Designing a minibinder against a Deinococcus DinB-like protein

The target is a DinB-like domain-containing protein from Deinococcus.

Target sequence: MPHLLHFTPAPARTPEVGVLLSVLHEARARTLAHLAERPPDLDRQPAVGHSAGTLLYHVAAIELDWLYAEVRQEPFPDAVQEWFPHDVRDAAGHLSVVTGEPLERHLARLAWVRARLDDTFRDMTLPEFRRARRLEAYDVTPEWVLMHLSLHETHHAGQLALLP

Starting binder sequence: MLERAKKILKALLRLRKSVKEFIAASKDPKETAKLEEILEAVNEAIERVEDFIANGGDDDDEEELKEFNEAYGSILAEFRRVERRGPDYG

Backbone model:
């Protein structure tokens, strides 16, 4: 019998939130499955592109930034000082190089951010999910942020998959 | 004991260094003006933490440490908005 391809929306007060959360959760599950099947040399700098450690830190950092700077518009919590000791990019626009951390630390960082993201979205109402946050350079909805973070992680997972 | 205050100060000093590097590299006058506002905020936060340390502050002073952490977190959020510039960069 053919295998059914389906998905179950993540638990959320608002069904639309649950659907987009499930896409983000699926992107993470695929990232984690790849890391488990083909454990990378985290510090190895490829001839072109970024090391696995740099990419994993970046995925976590971007999720944190969109969550707090755009969706919540609140100060970063104290723990950010320990989880995120590097800038996201240098002044020339290159990703900050991250070395010297084991895979378990990278996974813990990703999980720490994700727990705060899940808590923020779980009880969000539909009006809040679609209310634009007004920023100097653009306006953005939390709905758009979930879509963006899913695409962003998937993009970098493709880069991870190309590493030897 | 001043471990928490010194940790916040170290974070603020690193942030100041990054903001100065972005100011030096910026080619957009509006971006530069925003970064200079951020630099002023980080300098004021550094002074407050330094004064706290110099004037016998203590890691048990939860209200002051909370205010320092919130200042750092707020300034960092403003910097990250400038750093990212928009969705095309992440």

All structures and outcomes here are computed predictions, not laboratory measurements.

What is the expected affinity change for replacing the binder's Arg80 with Glu and Arg84 with Pro? A large decrease, with no reliable bound structure. In the starting design, both helix 3 arginines form salt bridges with target Asp65, and Arg84 also pairs with target Glu70. Glutamate probably repels this acidic patch and proline may disrupt the helix, so either could be responsible. The starting design remains the current lead.

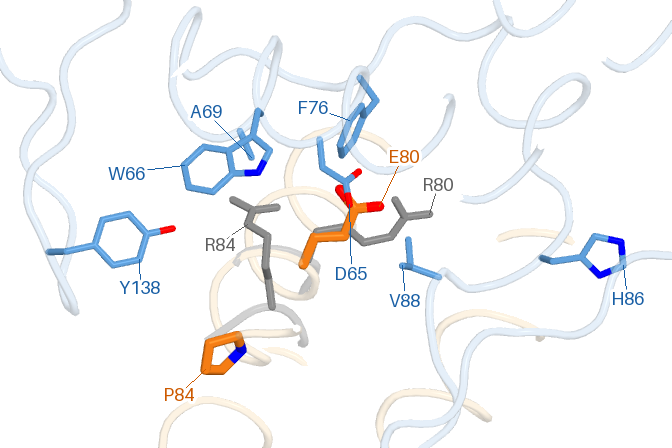
Arg80 to Glu and Arg84 to Pro are overlaid on the earlier pose, with old side chains gray, new ones orange, and target residues including Asp65 and Trp66 blue. Throughout, dashed lines are the polar contacts of just the one model drawn; the discussion ignores those that don't recur across predictions.

What do Phe79 to Glu and Arg85 to Ala mean for predicted target engagement? Probably much weaker engagement, and both are dropped. Binder Phe79 only grazes target Asp87, and Arg85, in the final loop, has no stable partner. The new design cannot be placed reliably, and those sparse contacts do not explain why.

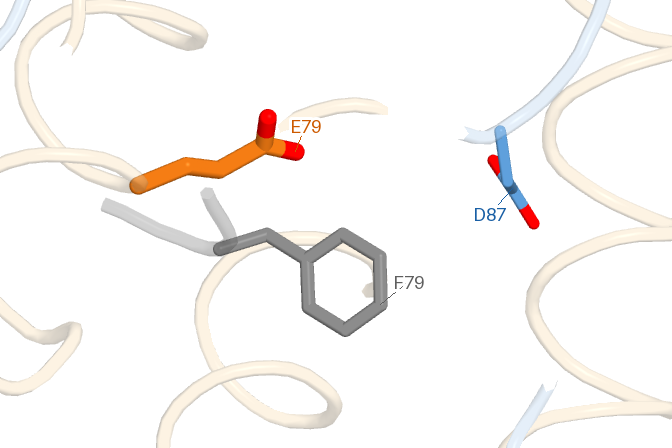
Phe79 to Glu is overlaid on the earlier pose beside target Asp87.

If we swap in Ala11 to Leu and Arg81 to Glu, does the binder hold on any differently? Yes, it is predicted to lose much of its hold, with no dependable pose. In the current lead, which stays, Ala11 in helix 1 rests on target Gln81, while Arg81 touches target Leu135 and hydrogen-bonds to the backbone of Ala69. Leucine may crowd its site, or glutamate may repel nearby target Glu70.

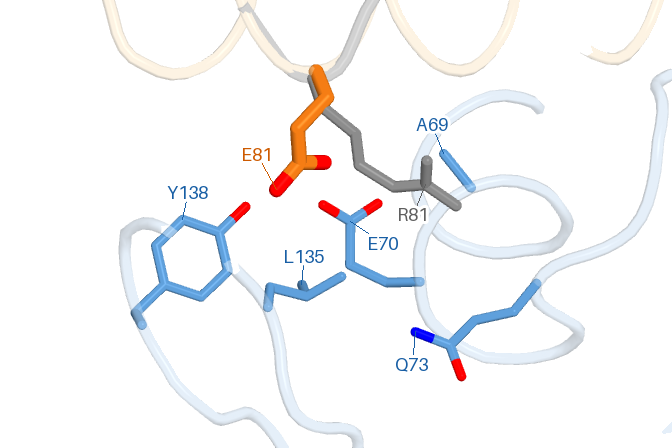
Arg81 to Glu is overlaid on the earlier pose near target Ala69, Glu70 and Leu135.

If we change Arg80 to Phe, does binding suffer? No, predicted binding improves. Phenylalanine gives up the salt bridge but still lies against target Asp65, Phe76 and Val88, suggesting that this partly hydrophobic site suits a ring better than a charge. Binder Arg81 also trades some packing for a salt bridge with target Glu70. This design becomes the current lead.

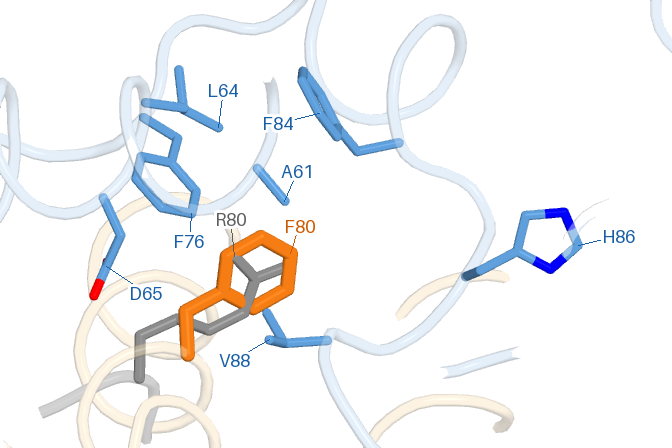
Arg80 to Phe is shown among target Asp65, Phe76, Phe84 and Val88.

What affinity change is expected from Asn69 to Ala and Arg85 to Tyr? A large decrease, so neither is kept. Alanine in helix 3 loses asparagine's hydrogen bonds to target Asp78 and Gln81. Tyrosine removes a positive charge near target Arg89 and bonds to target Tyr138, but binder Pro87 loses its packing against target Trp66 and Tyr138. Either loss could matter.

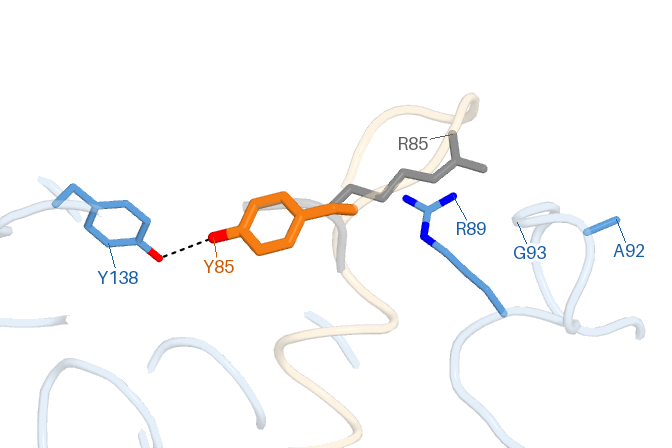
Arg85 to Tyr is shown with target Arg89, Gly93 and Tyr138.

How are Ser18 to Thr and Arg81 to Phe predicted to affect engagement? It probably becomes far weaker, and no trustworthy pose emerges. The current lead keeps Ser18, which hydrogen-bonds to target Asp87, and Arg81, whose salt bridge to target Glu70 phenylalanine cannot make. Both designs lacking Arg81 fare badly, which suggests that it matters, although each carries a second replacement.

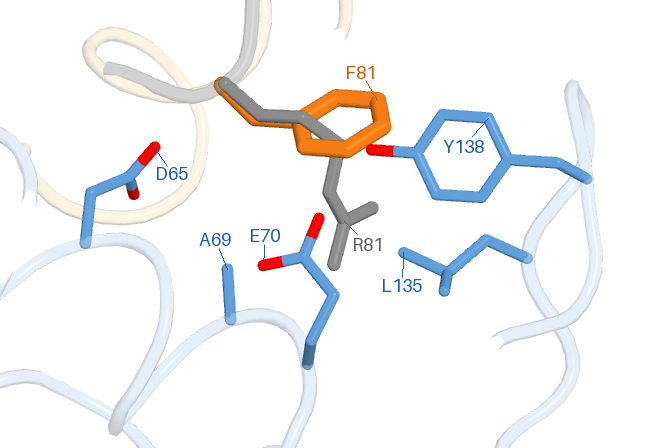
Arg81 to Phe is shown near target Asp65, Ala69 and Glu70.

With Asn69 to Gln and Glu83 to Gln, does the binder's hold change? Yes, it is predicted to hold on better. Gln69 still rests on target Asp78, though without the earlier hydrogen bonds. Near the end of helix 3, Gln83 hydrogen-bonds to target Asp87, where glutamate puts two negative charges together. Relief of that repulsion is a plausible cause, but the replacements are tested only as a pair. Both join the current lead.

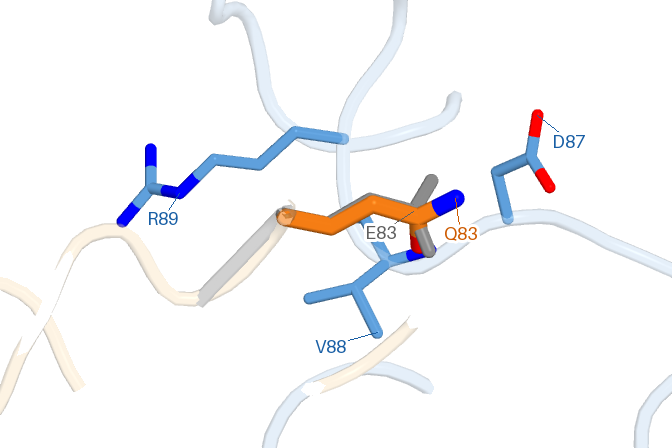
Glu83 to Gln is shown beside target Asp87, Val88 and Arg89.

Would binding suffer from Ala11 to Ser and Gln69 to Trp? No, it is expected to hold steady. Serine, like alanine, only brushes target Gln81. Tryptophan keeps the contact with target Asp78 and also reaches Gln81, without evident benefit. The current lead is unchanged.

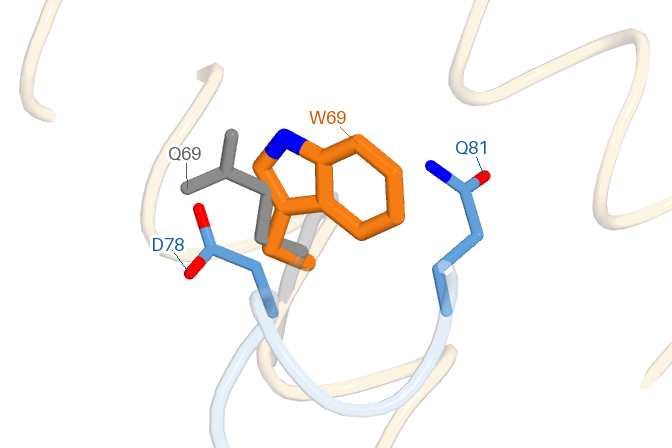
Gln69 to Trp is shown with target Asp78 and Gln81.

What is the expected affinity change for Glu21 to Asp and Arg85 to Phe? None to speak of. Either acid in helix 1 hardly reaches target Ala91. Phenylalanine settles against target Trp66 and Tyr138, whereas arginine only skims the target, but binder Gln83 loses its bond to target Asp87. Gain and loss may cancel, and neither replacement is kept.

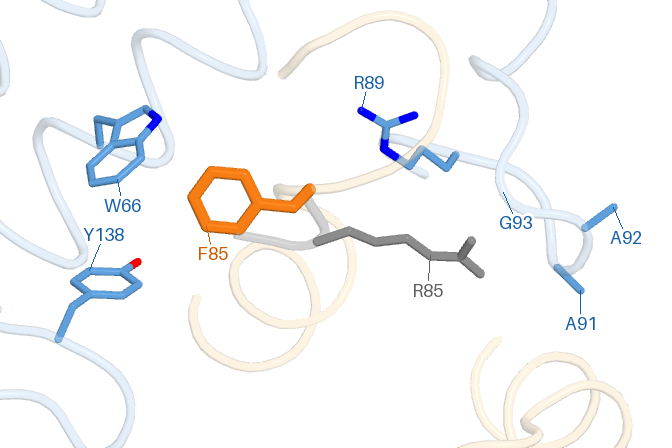
Arg85 to Phe is shown near target Trp66, Arg89 and Tyr138.

What is the predicted consequence of Glu21 to Leu and Arg85 to Glu? Probably weaker engagement, so both are set aside. Leucine makes no more of target Ala91 than glutamate does, and Glu85 approaches target Arg89 without forming a salt bridge. Binder Gln83 again loses its bond to target Asp87, and new hydrogen bonds to target His50 and the Arg89 backbone apparently do not compensate.

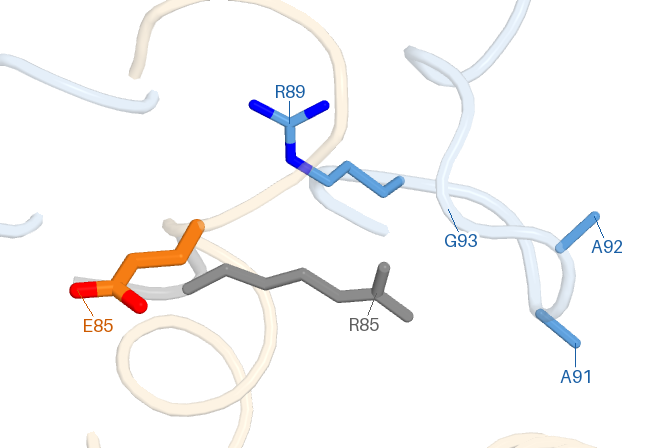
Arg85 to Glu is shown with target Arg89, Ala91 and Gly93.

If we swap in Ile8 to Val and Glu21 to Tyr, does the binder grip differently? Yes, its modelled grip is far weaker. Valine loses a faint contact with target Gln81. Tyrosine now presses on target Ala91, but binder Ala25 loses that same contact and binder Arg81 loses hydrogen bonds to target Asp65 and Ala69. The bulky ring may shift the helices, or valine may loosen their packing. Neither is carried forward.

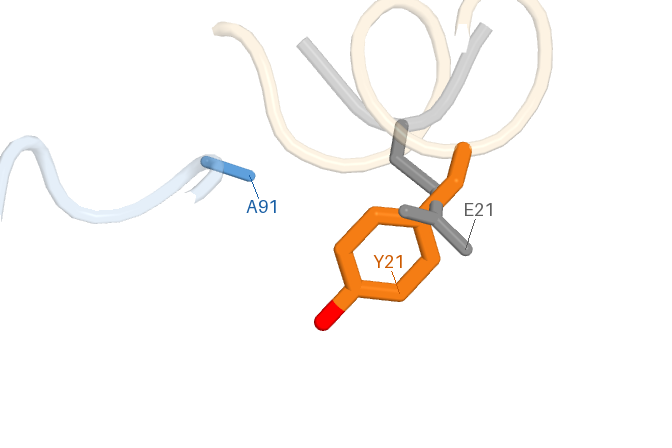
Glu21 to Tyr is shown beside target Ala91.

If we change Arg14 to Lys and Ala77 to Val, does binding suffer? No, computed binding improves. Lysine in helix 1 hydrogen-bonds to the backbone of target Pro85, which arginine only grazes in the current lead. In helix 3, valine keeps alanine's contact with target Phe76 and adds Tyr68 and Ala69, probably filling spare hydrophobic space. Either may help, and both enter the current lead.

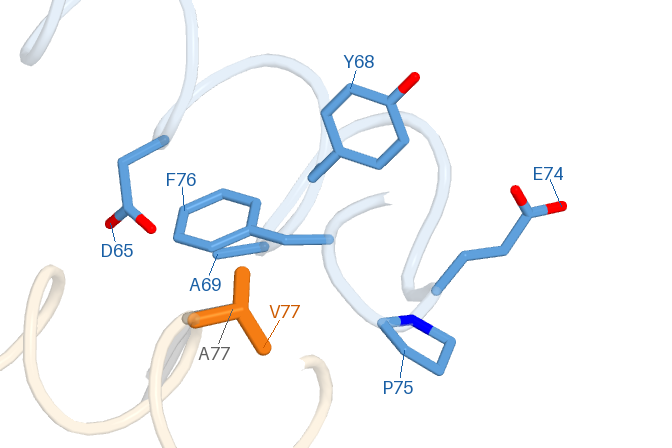
Ala77 to Val is shown among target Tyr68, Ala69 and Phe76.

What affinity change is expected from Tyr89 to Asn? Essentially none. This loop position goes from a glancing contact with target Arg89 to a backbone hydrogen bond, while binder Leu76 and Arg85 lose packing against target Val80 and Arg89, respectively. The ring seems dispensable, but the current lead retains it.

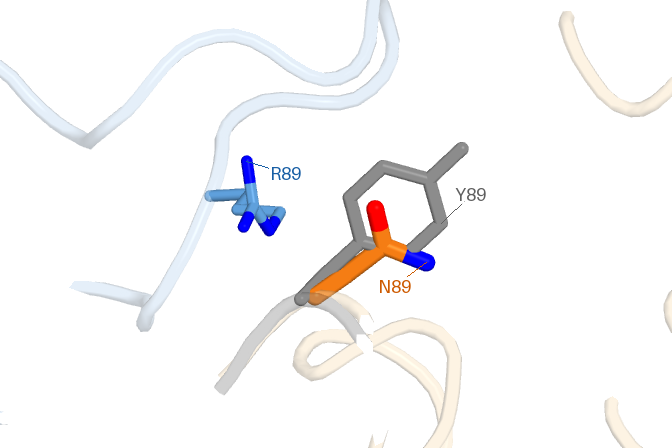
Tyr89 to Asn is shown next to target Arg89.

What does Lys7 to Arg do to predicted engagement? Probably nothing. Lysine in helix 1 lies against target Gln81 and forms a salt bridge with Glu82, while arginine merely brushes Gln81. That salt bridge therefore appears to contribute little. Lys7 stays.

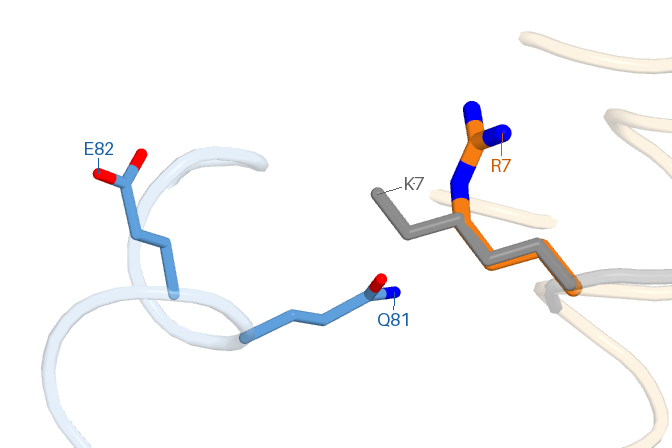
Lys7 to Arg is shown with target Gln81 and Glu82.

With Phe80 to Tyr and Gln83 to Tyr, does the binder hold on any differently? Yes, it is predicted to lose hold. Tyr80 keeps most of phenylalanine's contacts but loses target Phe84, perhaps because its hydroxyl fits poorly there. Tyr83 gives up glutamine's hydrogen bonds to target Asp87, Val88 and Arg89. Their effects cannot be separated, and neither is adopted.

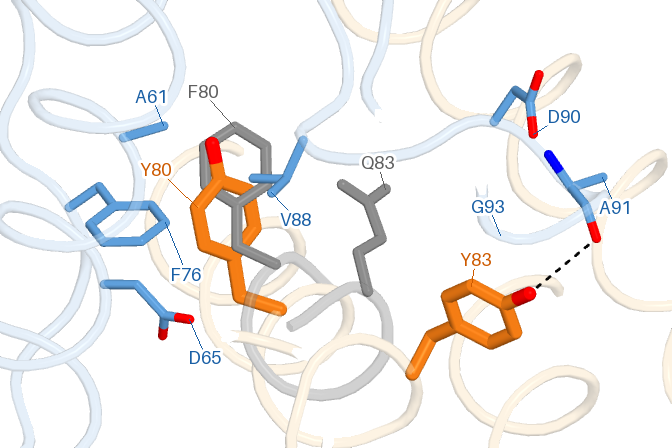
Phe80 to Tyr and Gln83 to Tyr are shown near target Asp65, Phe76 and Val88.

The best design overall carries Arg14 to Lys, Asn69 to Gln, Ala77 to Val, Arg80 to Phe and Glu83 to Gln, and is predicted to bind far better than the start.

Final binder sequence: MLERAKKILKALLKLRKSVKEFIAASKDPKETAKLEEILEAVNEAIERVEDFIANGGDDDDEEELKEFQEAYGSILVEFFRVQRRGPDYG

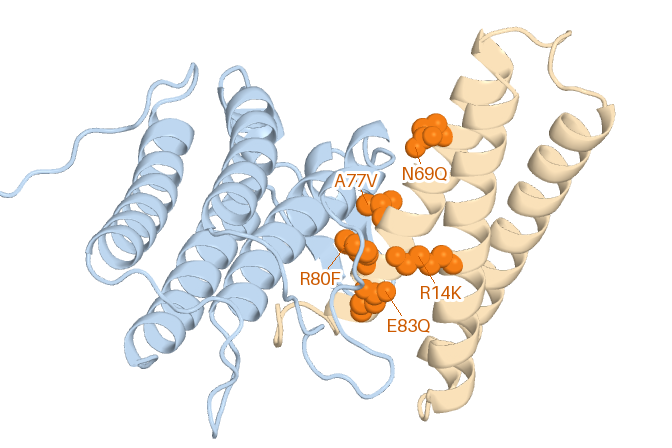
The final complex shows the target in pale blue and the binder in pale orange, with side chains that differ from the start as orange spheres.

The predictions favor a binder whose helix 3 lays hydrophobic side chains around target Phe76: valine at 77, reaching target Tyr68 and Ala69, and phenylalanine at 80, reaching target Phe84 and Val88. Only the benefit of Phe80 is shown on its own. Alongside these, they favor arginines at 81 and 84 facing target Asp65 and Glu70, a neutral amide at 83 beside target Asp87, and a side chain at 69 long enough to rest on target Asp78. Binder Lys14 and Ser18 add hydrogen bonds from helix 1, and Pro87 meets the target's aromatic Trp66, Tyr138 and Trp144. Binder positions 7 and 89 tolerate the replacements tried.

With the caution that the evidence comes from paired replacements, the predictions disfavor acids at binder positions 79 to 81, proline at 84, and aromatic rings at 21, 81 or 83. A new contact tends to bring no predicted gain when it costs established ones nearby.